# Side-chain substitutions in a minibinder against subtilisin-like protease SBT3.11

The target is subtilisin-like protease SBT3.11 isoform X4 from Mesangiospermae, possibly a single domain of it.

Target sequence: MSAQSVDSASASPAVHIVYMEKPRDEEPEAYHLRTLASVLGSEEAAREALVYSYKNAASGFSAKLTPNQVAEVSKQEGVLQVVPSRTYQLHSGSAGLH

Starting binder sequence: SEEVRRIIRELIVLITMLPILLRVIRERAEQGVSEERLREYRERARALRRAIRRLMRRLRRALAQ

Predicted starting complex, target first:
């Protein structure tokens, strides 16, 4: 690794999919935004990072997250797993969907 | 089309979630969670399979236009 890449706290954000428990008494998007805001520090930052909120059969969302933010989101209550969005990472999305 | 792209994105999320849910079921069973909780997770997996089938049908229709 180069001198900066391992120690860098802020690599560029990339889209990740966050799989969560189903909320019982809350709208899914509100739950997803609240979870994301607790990591990003504000609801405004959460809205900017949120790419999509999955409301149908899946419970979770996709968002632009740095590696440090992925680690913090993974600790949040109700998060089952965080995975990178392999098919629709920023590079693939910009190249394939003109 | 934008509808086709949205359907494909959602399909990928659902298809990716299924093995995660199956792993969670295994791990929670090993941790000794109740049968009621395990049944809830299994019901989510079944609902997920049904949603994938519905989205595949929607995709086929959107591509046939």

All structures and outcomes here come from computed predictions, and no affinity is measured.

## 1. Glu10Phe, Thr16Asn and Met17Tyr

In the binder's first helix, Glu10 has no stable contact, Thr16 rests on target Tyr19, and Met17 lies against target Tyr19 and Ala58. With Glu10Phe, Thr16Asn and Met17Tyr, the predicted association seems to improve greatly, and this variant becomes the parent.

Phe10 meets target Tyr52 and Tyr54, while Asn16 stays on Tyr19. Tyr17 keeps methionine's partners, reaches target Ser59 and hydrogen-bonds to the Met20 backbone. Aromatic rings plausibly suit this tyrosine-rich surface, though no single substitution can take the credit.

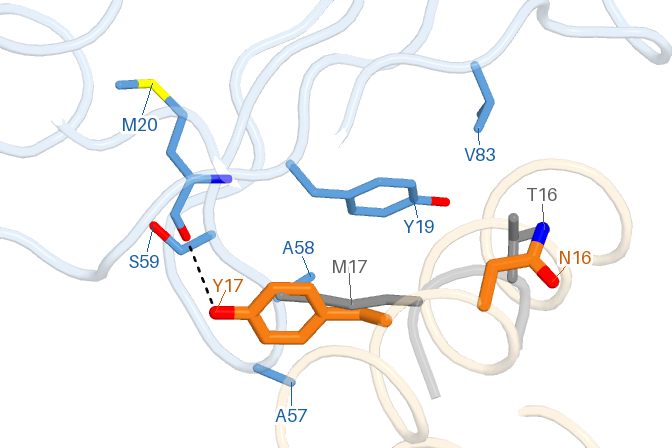
Met17Tyr and Thr16Asn near target Tyr19, Met20 and Ala58, with old side chains gray, new ones orange and target residues blue. Here and below, any dashes link polar atoms that lie close in one sampled model; the text counts only contacts that most of the models share.

## 2. Val13Leu

Binder Val13 touches target Tyr54, and its backbone hydrogen-bonds to target Tyr19. Val13Leu presumably makes the binder inferior to the parent in predicted binding, so valine stays.

Leu13 keeps these contacts and also packs against target Ile17 and Tyr19, but binder Asn16 loses Tyr19. The longer side chain may displace its neighbors.

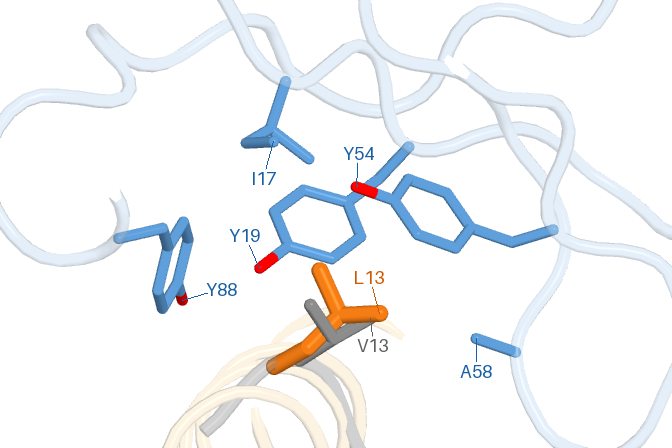
Val13Leu among target Ile17, Tyr19 and Tyr54.

## 3. Arg44Trp

Arg44, in the binder's second helix, lies against target Lys22. The Arg44Trp variant is predicted to bind about as tightly as the parent and is not adopted.

Trp44 adds target Glu21, Ser59 and a hydrogen bond to the Ala57 backbone. Binder residues 13, 16 and 17 lose contacts, however, so gains and losses may cancel.

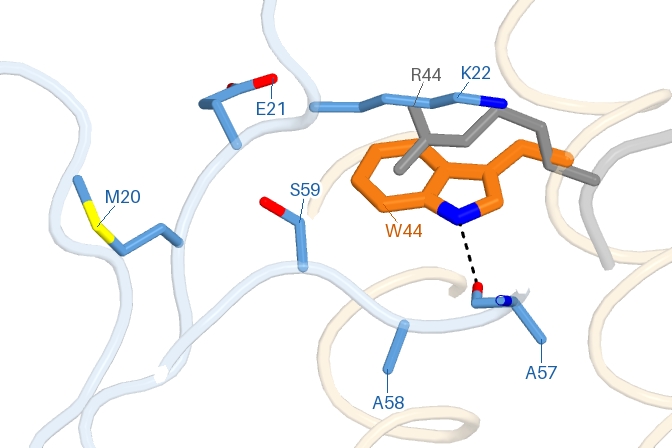
Arg44Trp beside target Glu21, Lys22, Ala57 and Ser59.

## 4. Asn16Arg, Tyr17Met and Arg37Glu

Binder Asn16 and Tyr17 share target Tyr19, with Tyr17 also engaging the Met20 backbone, Ala58 and Ser59. In the second helix, binder Arg37 touches the like-charged target Arg24. With Asn16Arg, Tyr17Met and Arg37Glu, the modelled association seems to deteriorate, and the parent stands.

Arg16 shifts to target Val83, Met17 gives up the hydrogen bond and Ser59, and Glu37 finds no lasting partner despite its complementary charge. Losses around Tyr19 are a plausible cause.

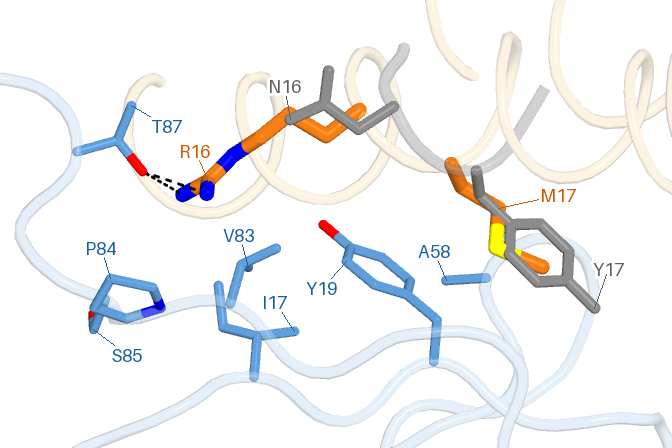
Tyr17Met and Asn16Arg near target Tyr19, Ala58 and Val83.

## 5. Leu14Asn

Binder Leu14, in the first helix, sits against target Ala58. Leu14Asn makes the binder superior in predicted binding, and this variant becomes the parent.

Asn14 only grazes target Ala57 and Ala58, while binder Leu48 gains Ala58. A small polar group may suit this loop's backbone, and later models do show Asn14 hydrogen-bonding to it.

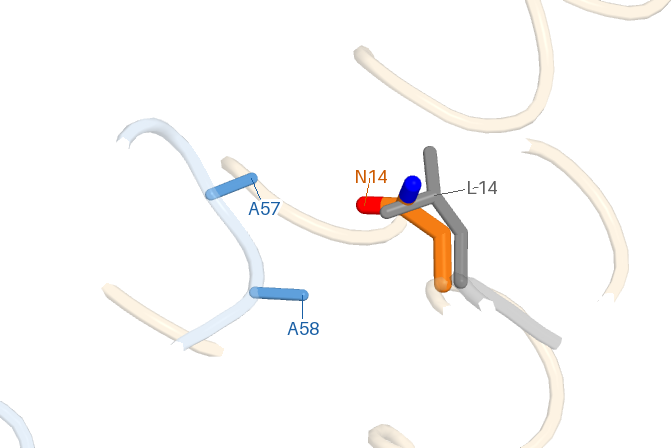
Leu14Asn next to target Ala57 and Ala58.

## 6. Arg9Tyr, Phe10Met and Glu40Gln

Binder Arg9 lies along target Thr87 and Tyr88, Phe10 touches target Tyr52 and Tyr54, and second-helix Glu40 forms a salt bridge with target Arg24. The variant with Arg9Tyr, Phe10Met and Glu40Gln is expected to bind more loosely and is dropped.

Tyr9 moves to target Tyr54 and hydrogen-bonds to it, but Met10 merely brushes that ring, and neutral Gln40 loses Arg24. Weaker aromatic packing or the missing charge pair could be responsible.

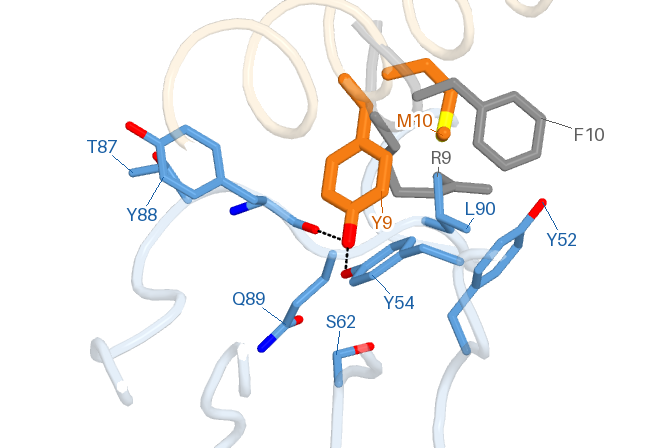
Arg9Tyr and Phe10Met near target Tyr52, Tyr54, Thr87 and Tyr88.

## 7. Ile20Arg

Binder Ile20, in the first helix, nestles against the target's strand residues Tyr19, Leu80 and Gln81. With Ile20Arg, the computed association seems to weaken, so isoleucine stays.

Arg20 offers only a hydrogen bond to Gln81, which probably cannot repay the lost nonpolar packing.

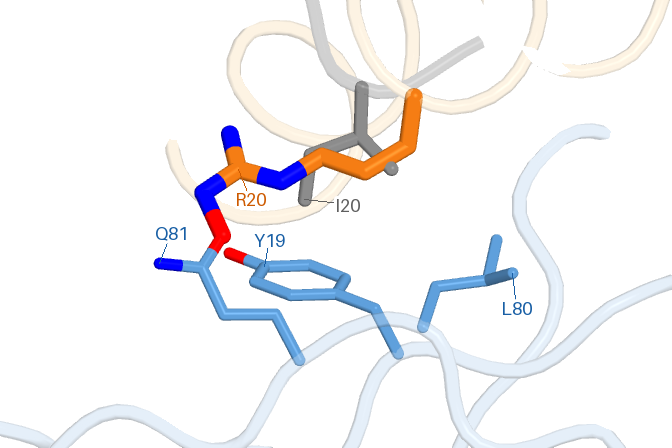
Ile20Arg facing target Tyr19, Leu80 and Gln81.

## 8. Arg28Asn, Arg37Leu and Arg44Lys

Binder Arg28 forms a salt bridge with target Glu21, while Arg37 and Arg44 touch target Arg24 and Lys22, respectively. Arg28Asn, Arg37Leu and Arg44Lys make the binder far inferior in predicted binding and are discarded.

The variant cannot be placed reliably on the target, so its contacts are unknown. Removing the charge that pairs with Glu21 is one possible cause.

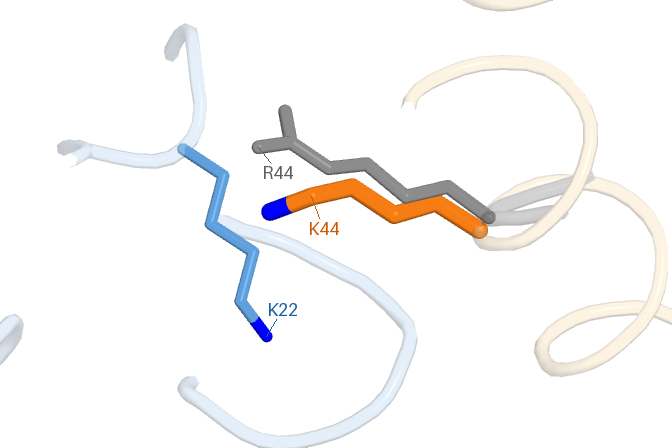
Arg44Lys near target Lys22, with the variant laid onto the parent's pose.

## 9. Leu48Ile

Binder Leu48, in the second helix, covers target Ala57 and Ala58. The Leu48Ile variant is predicted to bind more loosely, and leucine is retained.

Ile48 keeps only Ala57, and contacts shift elsewhere. Branching close to the backbone may fit poorly here or suit the helix less well.

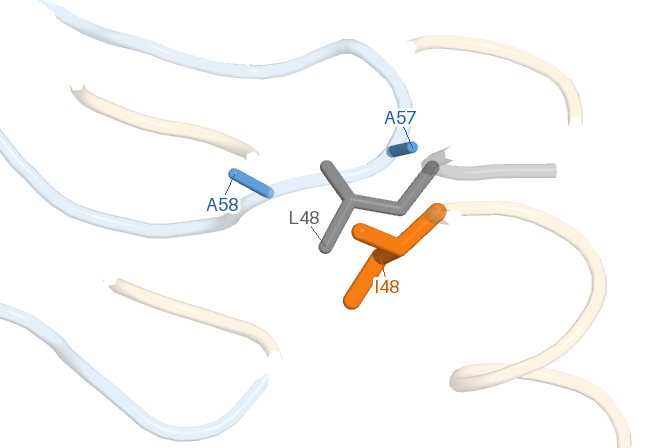
Leu48Ile beside target Ala57 and Ala58.

## 10. Val13Arg and Tyr41His

In this parent, binder Val13 touches target Ile17 and Tyr54, and second-helix Tyr41 hydrogen-bonds to target Glu21. With Val13Arg and Tyr41His, the predicted association seems to deteriorate sharply, and neither is kept.

No trustworthy binding arrangement emerges. A long, charged side chain probably fits badly where even leucine is unfavorable, although His41 may contribute.

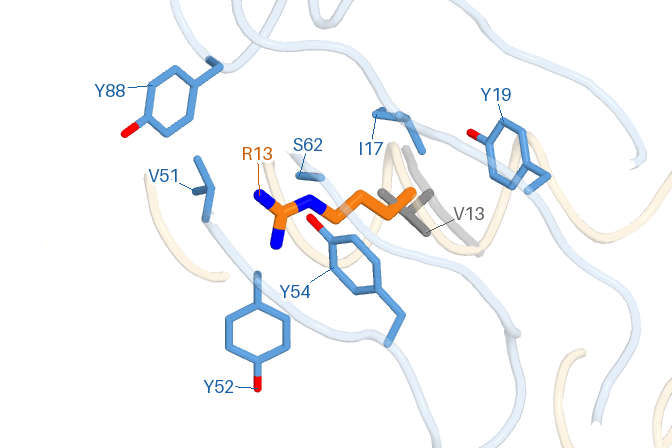
Val13Arg near target Ile17, Tyr19 and Tyr54, superimposed on the parent's pose.

## 11. Tyr17Trp and Ile20Leu

Binder Tyr17 engages target Tyr19, Ala58, Ser59 and the Met20 backbone, while Ile20 contacts target Tyr19, Leu80 and Gln81. Tyr17Trp and Ile20Leu leave the binder far inferior in modelled binding, so the parent stands.

The binder's position becomes uncertain. Tryptophan is bulkier and lacks the hydroxyl, and leucine branches differently, so either could spoil the fit around Tyr19.

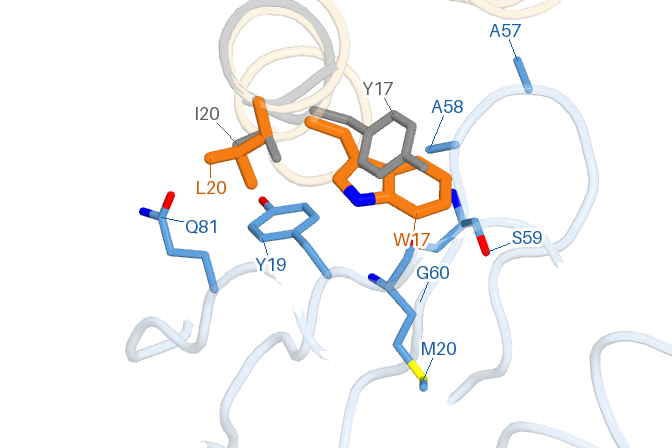
Tyr17Trp and Ile20Leu near target Tyr19, Met20 and Gln81, overlaid on the parent's pose.

## 12. Phe10Glu and Arg44Trp

Binder Phe10 rests against target Tyr52 and Tyr54, and Arg44 against target Lys22. With Phe10Glu and Arg44Trp, the variant is expected to bind more loosely and is set aside.

Glu10 only skims target Tyr52 and Asn56, while Trp44 keeps Lys22. Since Arg44Trp alone is neutral in an earlier parent, losing the phenylalanine ring is the likelier cause.

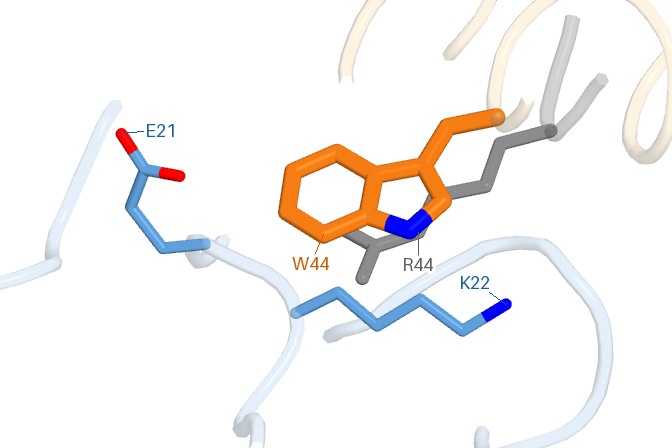
Arg44Trp near target Glu21 and Lys22.

## 13. Ile12Thr and Tyr17Met

Binder Ile12, in the first helix, touches target Thr87, and Tyr17 bridges target Tyr19, the Met20 backbone, Ala58 and Ser59. With Ile12Thr and Tyr17Met, the computed association seems to deteriorate greatly, and the parent is unchanged.

Thr12 has no stable partner, and Met17 again forfeits Ser59 and the hydrogen bond. Both variants that restore methionine fare poorly, suggesting that the tyrosine matters.

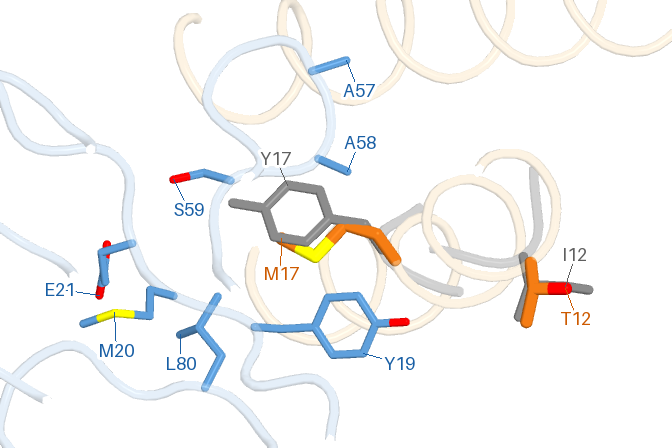
Tyr17Met and Ile12Thr, shown with target Tyr19, Met20, Ala58 and Ser59.

## 14. Arg9His and Ile12Thr

Binder Arg9 contacts target Thr87 and Tyr88, and Ile12 also touches Thr87. Arg9His and Ile12Thr make the binder superior in predicted binding, and both pass into the new parent.

His9 hydrogen-bonds to target Tyr54 and fits against both it and Thr87, while Thr12 just grazes target Tyr19. The compact, polar ring plausibly drives the gain, although it is not tested alone. Thr12 appears tolerable, which points further toward Tyr17Met as the problem in variant 13.

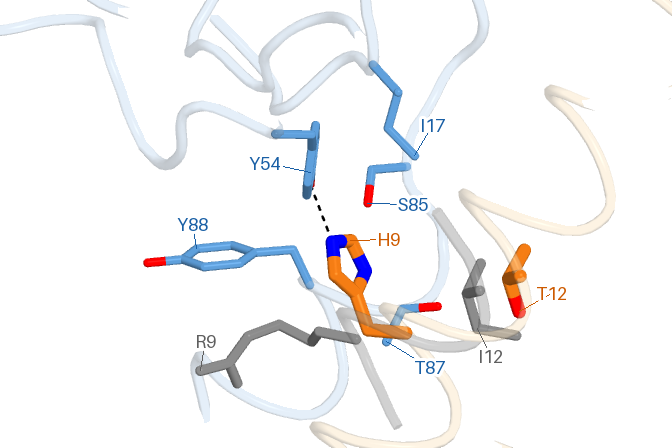
Arg9His and Ile12Thr near target Tyr54, Thr87 and Tyr88.

## 15. Glu30Ala

Binder Glu30, late in the first helix, makes no lasting target contact. The Glu30Ala variant is predicted to bind much like the parent and is not adopted.

Ala30 likewise has no partner, consistent with a position outside the interface.

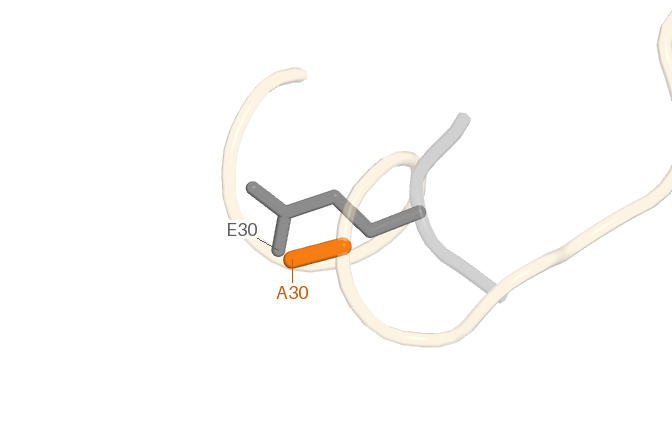
Glu30Ala, with no target residue close enough to draw.

## 16. Phe10Val, Asn14Arg and Arg44Glu

Binder Phe10 touches target Tyr52 and Tyr54, Asn14 hydrogen-bonds to the target's Ala58 backbone, and Arg44 lies against target Lys22. With Phe10Val, Asn14Arg and Arg44Glu, the modelled association seems to deteriorate sharply, and all are rejected.

Val10 loses both tyrosines, and Arg14 only brushes target residues 56 to 58. Glu44 touches Lys22 without forming a salt bridge. The first-helix losses probably dominate.

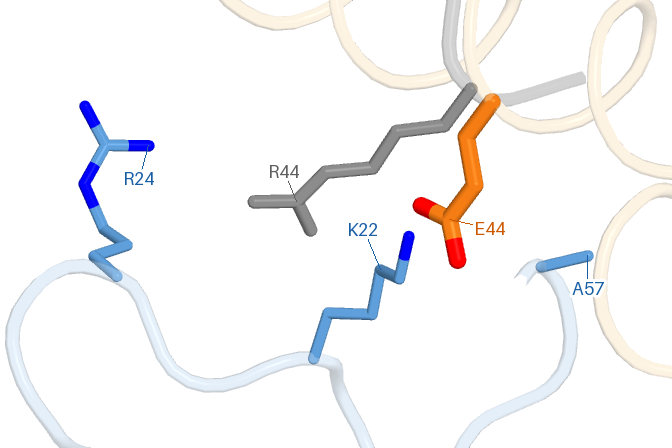
Arg44Glu near target Lys22, Arg24 and Ala57.

## 17. Arg44Trp and Leu48Ala

Binder Arg44 contacts target Lys22, and Leu48 covers target Ala57 and Ala58. Arg44Trp and Leu48Ala leave the binder on par with the parent in predicted binding, and neither is carried forward.

Ala48 scarcely reaches Ala57, but Trp44 adds target Glu21, with which binder Arg37 now forms a salt bridge. These gains may compensate, or position 48 may tolerate a small residue better than isoleucine's shape.

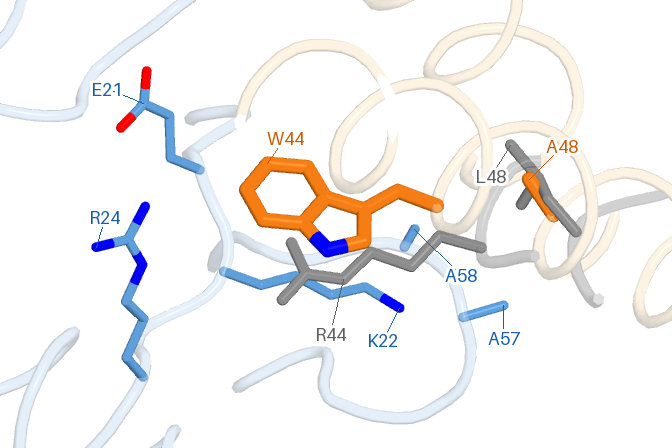
Arg44Trp and Leu48Ala near target Glu21, Lys22, Ala57 and Ala58.

## 18. Ala45Ile

Binder Ala45, in the second helix, has no persistent target contact. The Ala45Ile variant is expected to bind about like the parent, so alanine stays.

Ile45 finds no partner either, so its added bulk presumably contributes little.

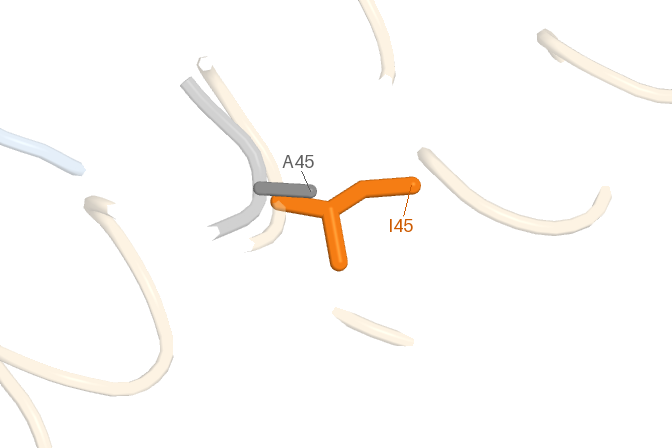
Ala45Ile, with no target residue near enough to show.

## 19. Phe10Tyr and Glu40Asp

Binder Phe10 sits against target Tyr52 and Tyr54, and Glu40 pairs with target Arg24. With Phe10Tyr and Glu40Asp, the predicted association seems to deteriorate, and the parent is retained.

Tyr10 keeps both aromatic partners, but Asp40 loses the salt bridge. Aspartate may be too short, though a cost from tyrosine's hydroxyl cannot be excluded.

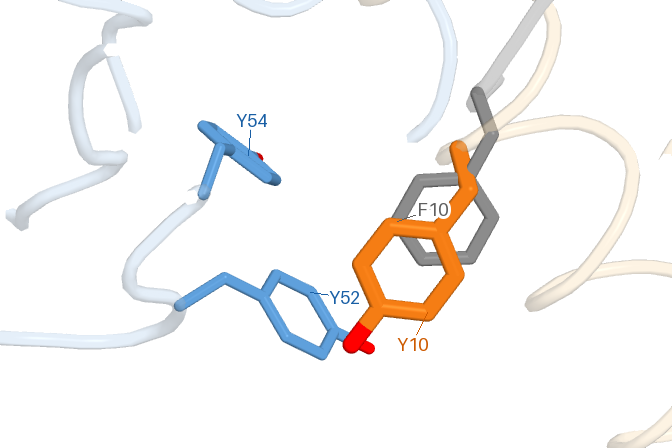
Phe10Tyr against target Tyr52 and Tyr54.

## What the predictions favor

The best design is variant 14, carrying Arg9His, Glu10Phe, Ile12Thr, Leu14Asn, Thr16Asn and Met17Tyr. It is predicted to bind far better than the starting design, with a confidently modelled interface.

Final binder sequence: SEEVRRIIHFLTVNINYLPILLRVIRERAEQGVSEERLREYRERARALRRAIRRLMRRLRRALAQ

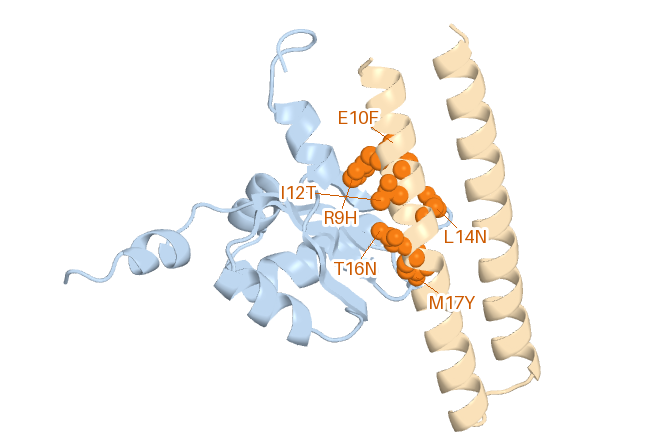
The final complex, with the target pale blue, the binder pale orange and side chains that differ from the start as orange spheres.

The predictions favor a first helix fitted closely to the target's tyrosines. Against target Tyr52 and Tyr54, the binder does best with a small polar ring at 9, phenylalanine at 10 and compact valine at 13. Around target Tyr19, it does best with tyrosine at 17, which also hydrogen-bonds to the Met20 backbone, and nonpolar isoleucine at 20, with Asn16 alongside. Small, polar asparagine at 14 suits the target's Ala58 backbone.

At the edge, the models support keeping binder Arg28 for target Glu21, Glu40 for target Arg24, and Leu48 over target Ala57 and Ala58, although the salt bridges are never tested singly. Binder position 44 accepts arginine or tryptophan, and the changes at 30 and 45 make little difference.

The predictions argue against enlarging binder residue 13, placing arginine at 20 or isoleucine at 48, and, on evidence from combined substitutions, removing the ring at 10 or replacing Tyr17.